# Reshaping a nanobody against a putative nuclease

The target was a putative nuclease, possibly just one domain of it: MATTPEGRVKNRLKAMLKKLNVWYYMPQAGPFGRAGIPDLILIVEGRFVGVECKADRRKKPTPLQVTAMQQIEDAGGKCFVVCDYDTQDELERWITDASDTEGSRFST

The starting nanobody, numbered sequentially along its chain: QVQLVESGGALVQPGGSLRLSCAASGFTVSDLAMRWYRQAPGKEREWVAGMRLLGNSISYEDSVKGRFTISRDDARNTVYLQMNSLKPEDTAVYYCNVYIGRKYWGQGTQVTVSS

Predicted structure:
């Protein structure tokens, strides 16, 4: 089976996240799930990060996805839309940037 | 266990050069994006130079472009920062860094540029 354009974007993103050893989870649609939840959920230095994947720059998040991403950001999370090498590079730089405190750790 | 050890910091006159080293253990430097940061007294730590996993590209903070060069020696598992045309504003503690599930830092090496 051929991988779709969006599936190729997801696979390239997952390869990067595995190399960085970033914890991530891909939610599945279900009767108890929230509408518009991003394709991937990451934890980066204790911060909830939502990532929506699209096949290219012309594909926009749905209204439900926009609402969910806004709710995540309002709650202190961070969201990204990844559709190409440039948008994936933006995420990589954000994950690895030292702008957050160096002493931040989960637990203890 | 991940460990990073910086060395090569010194007192140098403006216009001089230094090469910093970051010896890594617990992971292979060629597999990950290694980065250099610096922290001047009273300031936040700032990114200086690094590699990106996507495309294996190298980038630099604007004020060091053309003066600093990041490189690595895979056989020694070591990353370098060659610093040329040093200016007083380059005075800082320099750190190398890697992200493997979280940020790991070395203890830093002091660079002082003073006439």
């Amino acid at each position: 089976m051929a991988t779709t354009p969006e599936g190729r974007v997801k696979n390239r993103l997952k390869a990067m996240l595995k190399k960085l050893n970033v914890w991530y989870y891909m939610p599945q649609a279900g009767p108890f799930g929230r509408a518009g939840i991003p394709d991937l959920i990451l934890i980066v230095e204790g911060r909830f990060v939502g990532v929506e994947c699209k096949a290219d720059r012309r594909k926009k998040p749905t209204p439900l996805q926009v609402t969910a991403m806004q709710q995540i950001e309002d709650a202190g999370g961070k969201c990204f839309v990844v559709c190409d090498y440039d948008t994936q590079d933006e995420l990589e730089r954000w994950i690895t940037d030292a702008s957050d405190t160096e002493g931040s750790r989960f637990s203890t | 266990q991940v460990q990073l050890v910086e060395s090569g910091g010194a007192l140098v006159q403006p216009g001089g050069s230094l090469r910093l080293s970051c010896a890594a253990s617990g992971f292979t430097v060629s597999d990950l994006a290694m980065r250099w940061y610096r922290q001047a007294p009273g300031k936040e730590r700032e990114w200086v130079a690094g590699m990106r996993l996507l495309g294996n590209s190298i980038s630099y903070e604007d004020s060091v472009k053309g003066r600093f060069t990041i490189s690595r020696d895979d056989a020694r598992n070591t990353v370098y920062l060659q610093m040329n045309s040093l200016k007083p504003e380059d005075t800082a503690v320099y750190y190398c860094n890697v992200y493997i599930g979280r940020k790991y830092w070395g203890q830093g090496t002091q660079v002082t540029v003073s006439s």

All structures here were computed, and every gain, loss or tie is a computational estimate rather than a measurement.

## CDR2 and the target's helices

Step 1 tried R52D+N56G+I58K on the starting nanobody, the first baseline. Its Arg52, in CDR2, formed a salt bridge with the target's Asp89 and lay against the like-charged Arg93, while Asn56 and Ile58 made no lasting contact. Predicted affinity was far lower than the baseline's, and the variant was dropped. No reliable complex emerged. An aspartate facing Asp89 would turn attraction into repulsion, though the other replacements may have contributed.

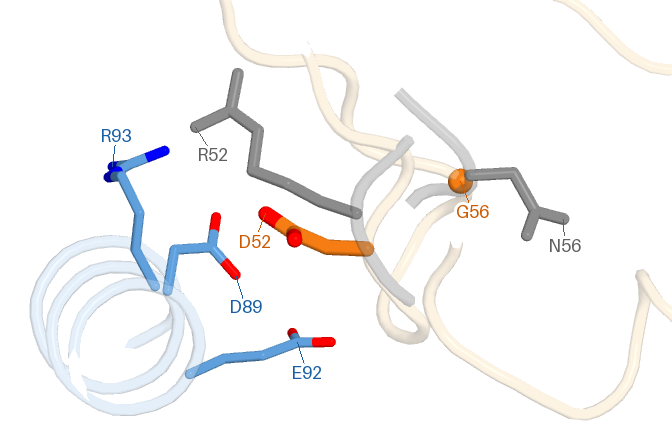
R52D and N56G near the target's Asp89, Glu92 and Arg93, with old side chains in gray, new ones in orange and target residues in blue. The close-ups each come from a single predicted structure, whose polar contacts are dashed; a bond that most other predictions lack is treated as absent in the text.

Step 2 was L53W+Y99R. The binder's Leu53 rested against the target's Lys19, Leu20 and Glu92, hydrogen bonding to Glu92 through its backbone. Tyr99, in CDR3, lay on the target's Glu45, Ile95 and Thr96. Modelled engagement of the target waned sharply, and the variant could not be placed with confidence. Tryptophan may have been too bulky, or arginine a poor substitute for an aromatic ring beside Ile95.

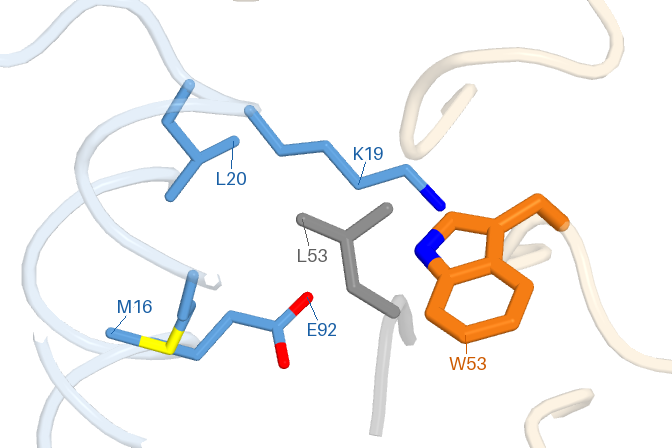
L53W overlaid on the baseline pose, among the target's Met16, Lys19, Leu20 and Glu92.

Step 3, L53E+S59Y+Y99Q, changed the same two contact residues along with the binder's Ser59, which had no consistent partner. The predicted consequence was much worse binding, with no trustworthy pose. Glutamate would bring a negative charge next to the target's Leu20 and Glu92, a plausible liability, but its effect was not isolated.

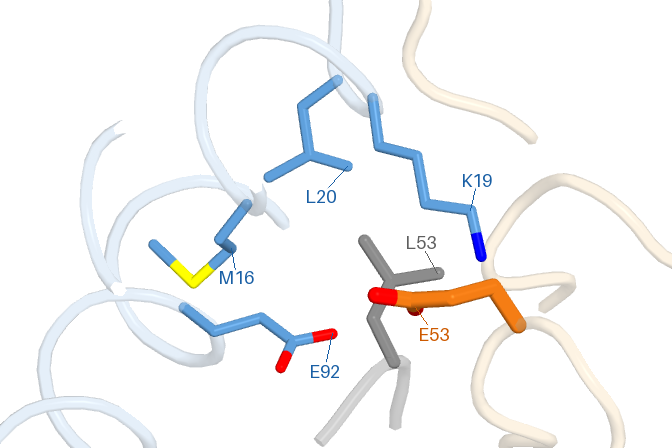
L53E overlaid on the baseline pose, beside the target's Met16, Lys19, Leu20 and Glu92.

Step 4 made L53N alone, altering the leucine that lay against the target's Lys19, Leu20 and Glu92. Computed binding strength seemed far below the baseline's, and the binding mode became uncertain. Asparagine is close to leucine in size but polar, which suggests that this patch needed a hydrophobic side chain.

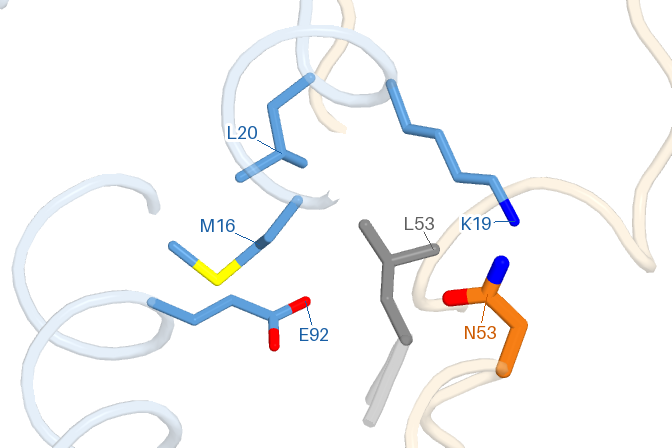
L53N with the target's Met16, Lys19, Leu20 and Glu92.

## Contacts across the three loops

Step 5 combined L53P+Y99R+G101D. Besides Leu53 and Tyr99, it changed the binder's Gly101, which shared a backbone hydrogen bond with the target's Leu20. Predicted affinity fell far short of the baseline, with no dependable complex. Proline lacks the backbone NH that position 53 probably offered to Glu92, although any of the three replacements could have done harm.

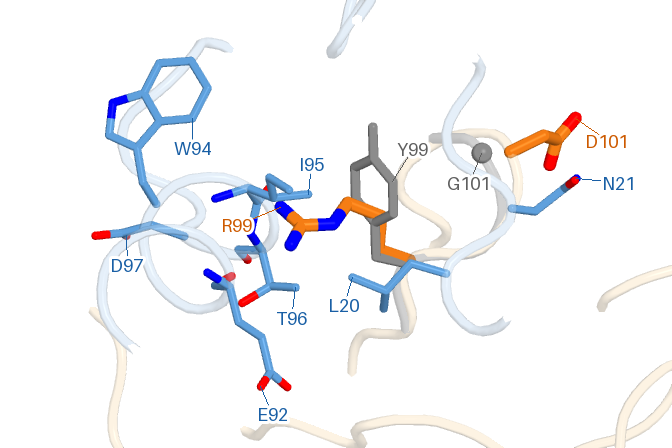
Y99R and G101D overlaid on the baseline pose, near the target's Leu20, Asn21, Ile95 and Thr96.

Step 6 was L32Q+R52D. The binder's Leu32, in CDR1, only grazed the target's Lys19, while Arg52 held the salt bridge to Asp89. Modelled engagement weakened greatly, and no convincing pose was found. Sharing R52D with step 1 made charge repulsion a likely suspect, without clearing the glutamine.

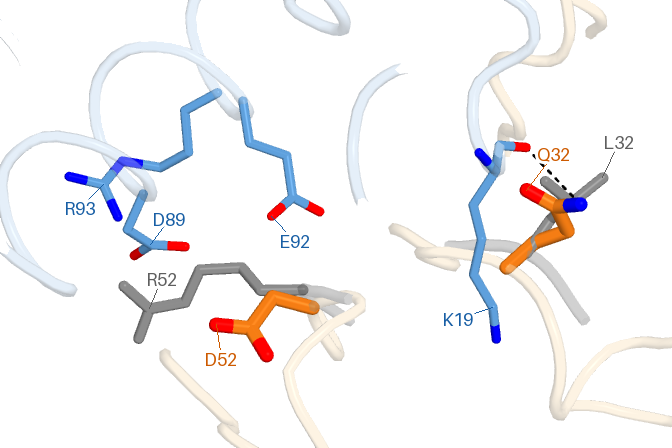
R52D and L32Q with the target's Lys19, Asp89, Glu92 and Arg93.

Step 7 tried S59N+I100R. The binder's Ser59 had no regular contact, and Ile100 brushed the target's Leu20 and Asn21. Binding was predicted to hold about steady, so the baseline stayed. Asn59 found no partner, and Arg100 only skimmed Lys19, Leu20 and Asn21. Elsewhere, the binder's Leu32 settled on Lys19, Arg35 gained a hydrogen bond to Thr96 and Lys103 met Asp97, to no net benefit. Both replaced positions seemed peripheral enough to tolerate change.

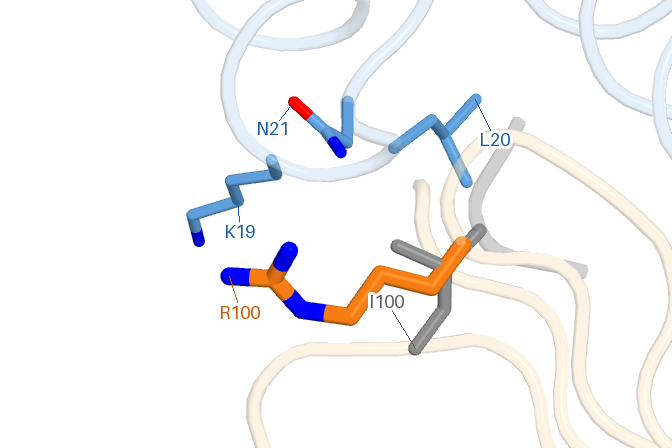
I100R beside the target's Lys19, Leu20 and Asn21, with the earlier binder overlaid on the new pose.

## The Tyr85 to Arg93 helix face

Step 8 introduced R52F+L54S+G55P in CDR2. Arg52 sat against the target's Asp89 and Arg93. Leu54 touched Tyr85, Gln88 and Asp89, with a backbone hydrogen bond to Glu92, and Gly55 had no stable contact. Computed binding strength rose far above the baseline's, and this variant became the new baseline.

Phe52 lay across the target's Asp89, Glu92 and Arg93. Ser54 hydrogen bonded to Asp89, and both it and Pro55 rested on Tyr85. The binder's Arg35 gained a salt bridge to Glu92 and a hydrogen bond to Thr96, and Leu32 closed on Lys19, while Tyr99 left Glu45. Phenylalanine probably relieved the repulsion from Arg93 as serine took over the bonding to Asp89, and proline may have stiffened the loop. The credit belonged to the three together.

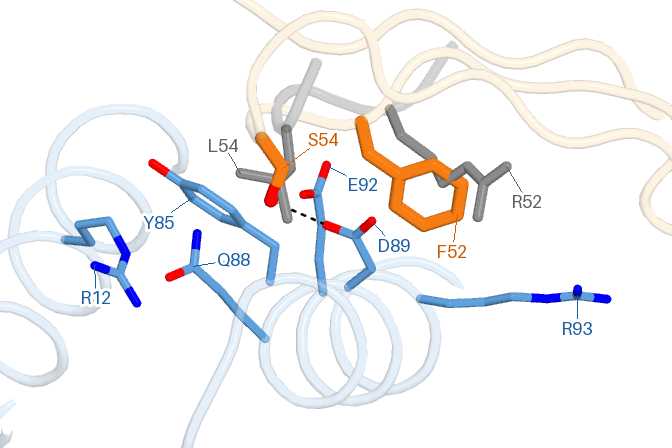
L54S and R52F against the target's Tyr85, Gln88, Asp89, Glu92 and Arg93.

Step 9 was P55L+I100N+G101D. The binder's Pro55 lay on the target's Tyr85, Ile100 lightly touched Leu20 and Asn21, and Gly101 bonded to the backbone of Leu20. Predicted affinity was much lower than the baseline's. The new residues largely kept those contacts, and Asp101 added one with Asn21. The binder's Lys103 gained a backbone hydrogen bond to Glu45, but Ser57 lost its bond to Asp89 and Leu32 left Lys19. Losing proline may have loosened CDR2, though the contacts did not single out a cause.

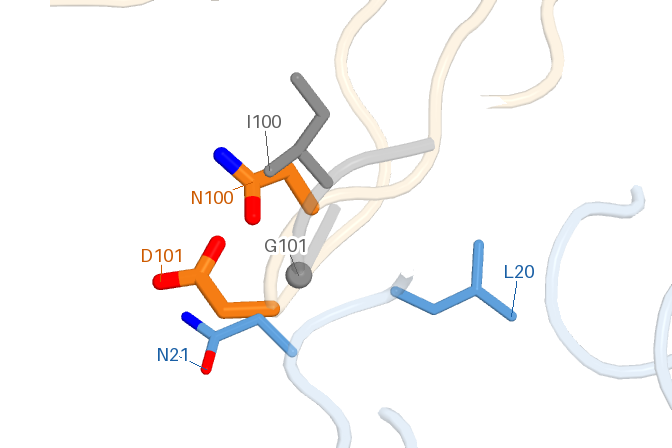
G101D and I100N next to the target's Leu20 and Asn21.

## The target's loop beyond Thr96

Step 10 made the single replacement K103H in CDR3. Lys103 had hydrogen bonded to the backbone of the target's Ala98 and leaned on its Asp100. Modelled engagement intensified, and His103 joined the baseline. The histidine sat against Thr96 and Ala98. The binder's framework Tyr37 traded a hydrogen bond with Asp97 for bonds to the backbone of Thr96 and Ala98, and also rested on Ala98. A compact ring probably let this loop settle against the framework better than a long, flexible lysine did.

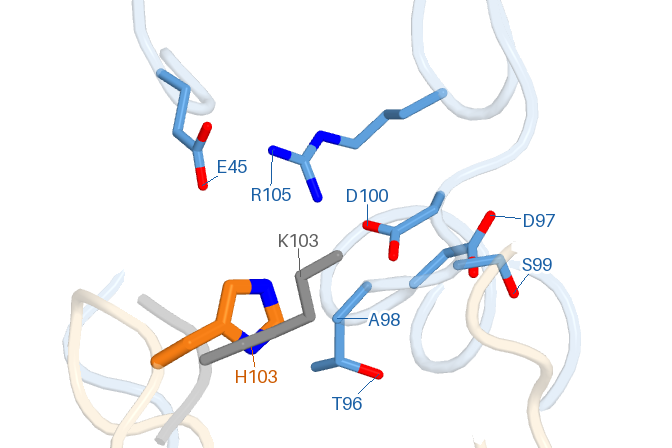
K103H beside the target's Thr96, Asp97, Ala98 and Asp100.

## Side chains around Glu92

Step 11, F52Y, added a hydroxyl to the binder's ring that spanned the target's Asp89, Glu92 and Arg93. Binding was predicted to worsen greatly. Tyr52 kept Glu92 and Arg93 but lost Asp89, and the pose shifted. The binder's Arg35 gave up its salt bridge to Glu92 while gaining a bond to the backbone of Thr96, and framework Arg45 lost its hydrogen bonds to the target's Asp100. The hydroxyl apparently could not be accommodated without moving the whole binder.

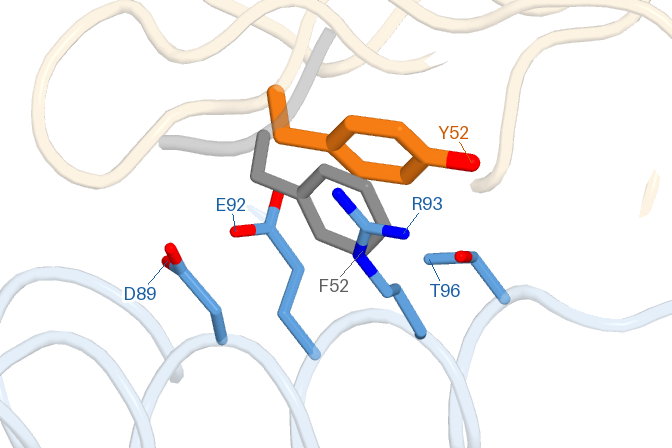
F52Y with the target's Asp89, Glu92, Arg93 and Thr96.

Step 12 tried L53F. In this baseline, Leu53 nestled among the target's Met16, Lys19, Leu20 and Glu92. Computed binding strength seemed far lower than before. Phe53 kept the backbone bond to Glu92, but its ring lay on Ala15, Met16 and Lys19, away from Leu20. The binder's Glu44 and Arg45 also lost interactions with the target's Asp100. Taken with L53N, this suggested that the site needed leucine's shape as well as its hydrophobicity.

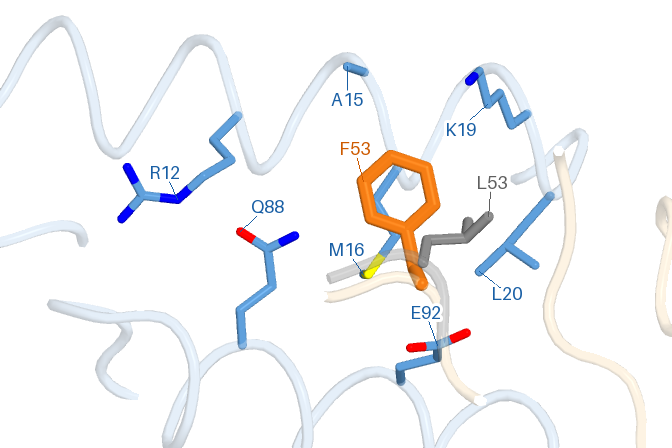
L53F among the target's Ala15, Met16, Lys19, Leu20 and Glu92.

Step 13 was A33H in CDR1, where the binder's alanine made only glancing contact with the target's Glu92. Predicted affinity dropped far below the baseline, and no credible complex was modelled. Alanine's light contact may have concealed a tight space with no room for a ring.

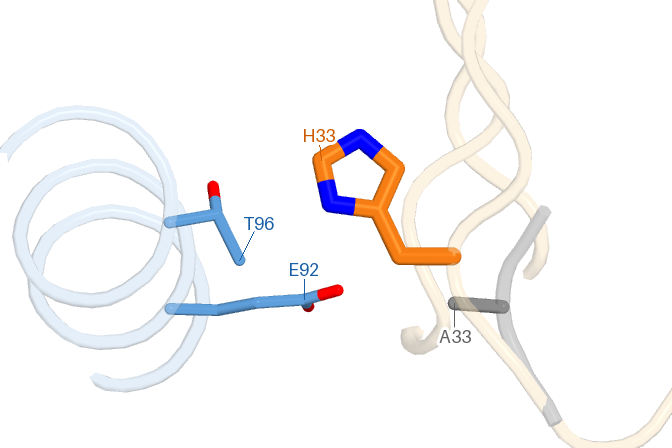
A33H near the target's Glu92 and Thr96.

## Around Lys19, Leu20 and Ile95

Step 14 combined F52M+Y99R+I100S. The binder's Phe52 covered the target's Asp89, Glu92 and Arg93, Tyr99 lay on Leu20, Ile95 and Thr96, and Ile100 skimmed Lys19, Leu20 and Asn21. Modelled engagement waned steeply, leaving no reliable pose. Removing both aromatic rings probably cost much of the close packing, but the individual effects could not be separated.

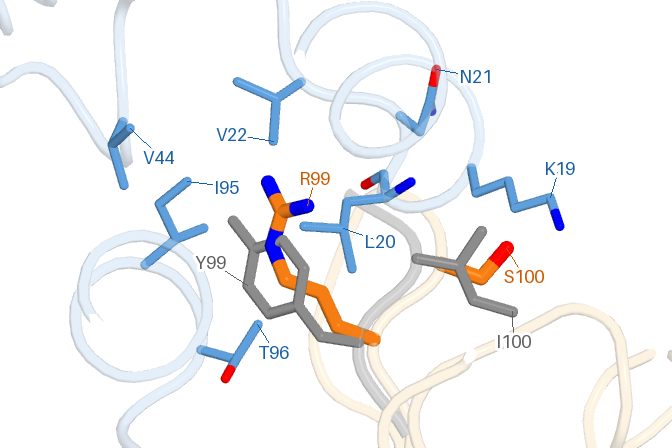
Y99R and I100S overlaid on the baseline pose, near the target's Leu20, Asn21, Ile95 and Thr96.

Step 15 was L32A+I100L. The binder's Leu32 rested on the target's Lys19, and Ile100 lightly touched Lys19, Leu20 and Asn21. Binding was predicted to improve, and both replacements entered the baseline. Ala32 made no lasting contact, Leu100 stayed as peripheral as isoleucine, and Tyr99 lost touch with Leu20. The binder's Asp31, however, now lay against Lys19 and formed a salt bridge with it. Trimming position 32 may have cleared the way for that pairing, although neither replacement was tested alone.

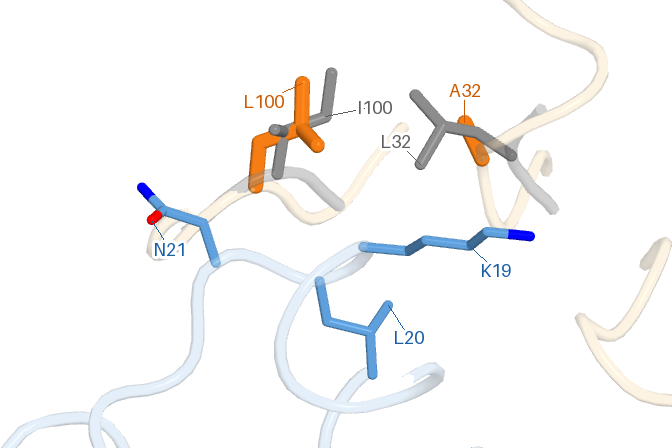
I100L and L32A by the target's Lys19, Leu20 and Asn21.

## The helix from Tyr85 to Thr96

Step 16 made F52V, shrinking the binder side chain that reached the target's Asp89, Glu92 and Arg93. Computed binding strength fell far below the baseline's. Val52 touched only Glu92. The binder's Asp31 no longer sat against Lys19, and added contacts from Arg35 to Thr96 and Tyr99 to Glu45 did not compensate. Valine was probably too short to cover this helix face.

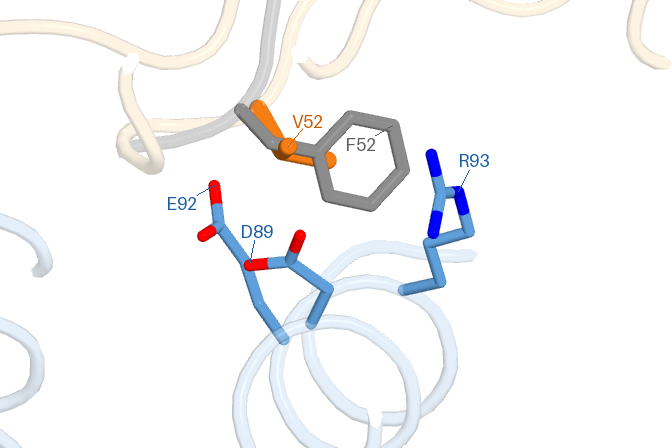
F52V facing the target's Asp89, Glu92 and Arg93.

Step 17 tried F52D+P55M+Y99Q. The binder's Phe52 spanned the target's Asp89, Glu92 and Arg93, Pro55 met Tyr85, and Tyr99 covered Ile95 and Thr96. Predicted affinity was far lower, and the complex could not be modelled with confidence. Aspartate between two acidic target residues was a likely problem, though losing the proline or tyrosine could also have mattered.

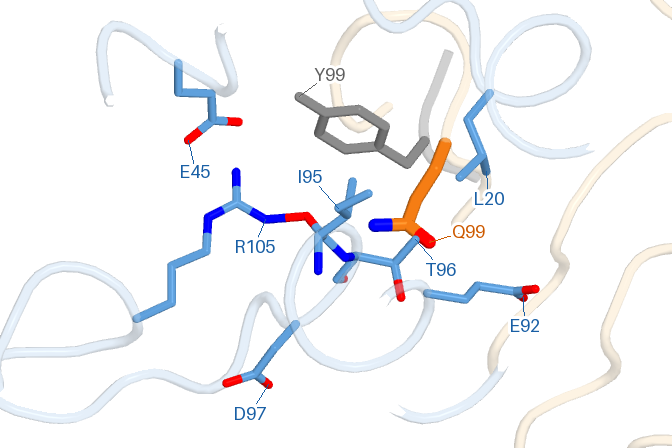
Y99Q overlaid on the baseline pose, near the target's Glu45, Ile95 and Thr96.

Step 18 was A33N. The binder's Ala33 now brushed the target's Leu20, Glu92 and Thr96. Modelled engagement diminished greatly, with no dependable pose. Like histidine, asparagine is larger and more polar than alanine, so crowding or the burial of a polar group could explain both results.

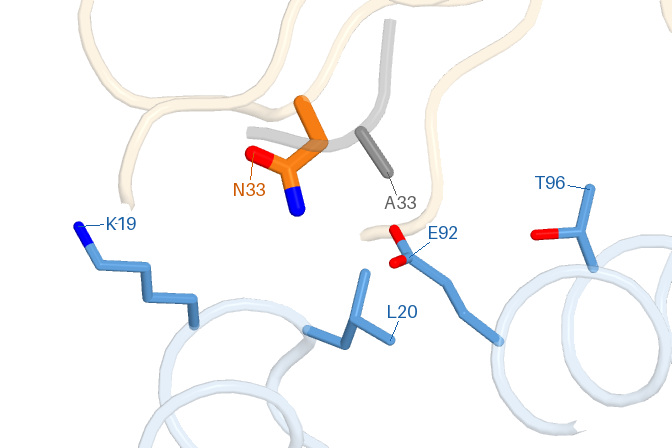
A33N among the target's Lys19, Leu20, Glu92 and Thr96.

## What this target wants from a binder

The best design came from step 15 and carried L32A+R52F+L54S+G55P+I100L+K103H. Its interface was modelled with confidence, and its predicted binding was far stronger than the starting nanobody's.

Its sequence: QVQLVESGGALVQPGGSLRLSCAASGFTVSDAAMRWYRQAPGKEREWVAGMFLSPNSISYEDSVKGRFTISRDDARNTVYLQMNSLKPEDTAVYYCNVYLGRHYWGQGTQVTVSS

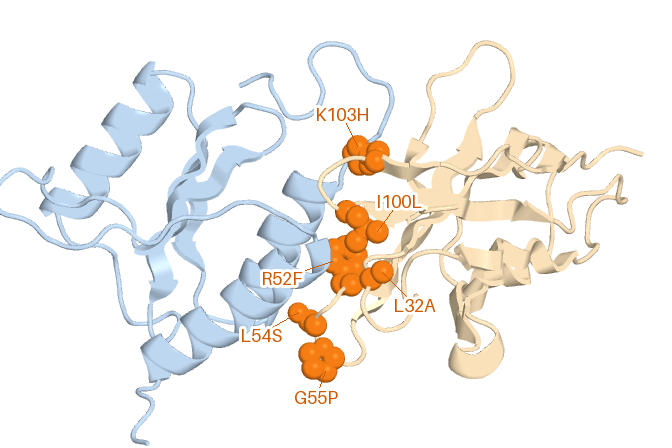
The final complex, with the target in pale blue, the binder in pale orange and side chains that differ from the start as orange spheres.

The predictions favored a closely fitted CDR2. That meant phenylalanine at binder position 52 across the target's Asp89, Glu92 and Arg93, and leucine at 53 against Met16, Lys19 and Leu20. Ser54 and Pro55, which arrived together with Phe52, met the target's Tyr85, while Ser54 and Ser57 hydrogen bonded to Asp89 and Ser59 to Arg93.

Around that core, the favored design paired the binder's Arg35 with the target's Glu92 and Asp31 with Lys19, keeping alanine at 32 and 33. In CDR3, Tyr99 covered Ile95 and Thr96, Gly101 bonded to the backbone of Leu20, and histidine was preferred to lysine at 103. The framework contributed too, with Tyr37 and Trp105 on the target's Ala98, and Glu44 and Arg45 at its Asp100. Binder position 100 appeared more permissive.

The predictions argued against tyrosine or valine at binder position 52, asparagine or phenylalanine at 53, and larger polar residues at 33. Variants with aspartate at 52 or without Tyr99 also fared badly, though always alongside other replacements. Despite this target's many charged residues, the models favored precisely sized nonpolar side chains at the center of the interface, with salt bridges and hydrogen bonds around them.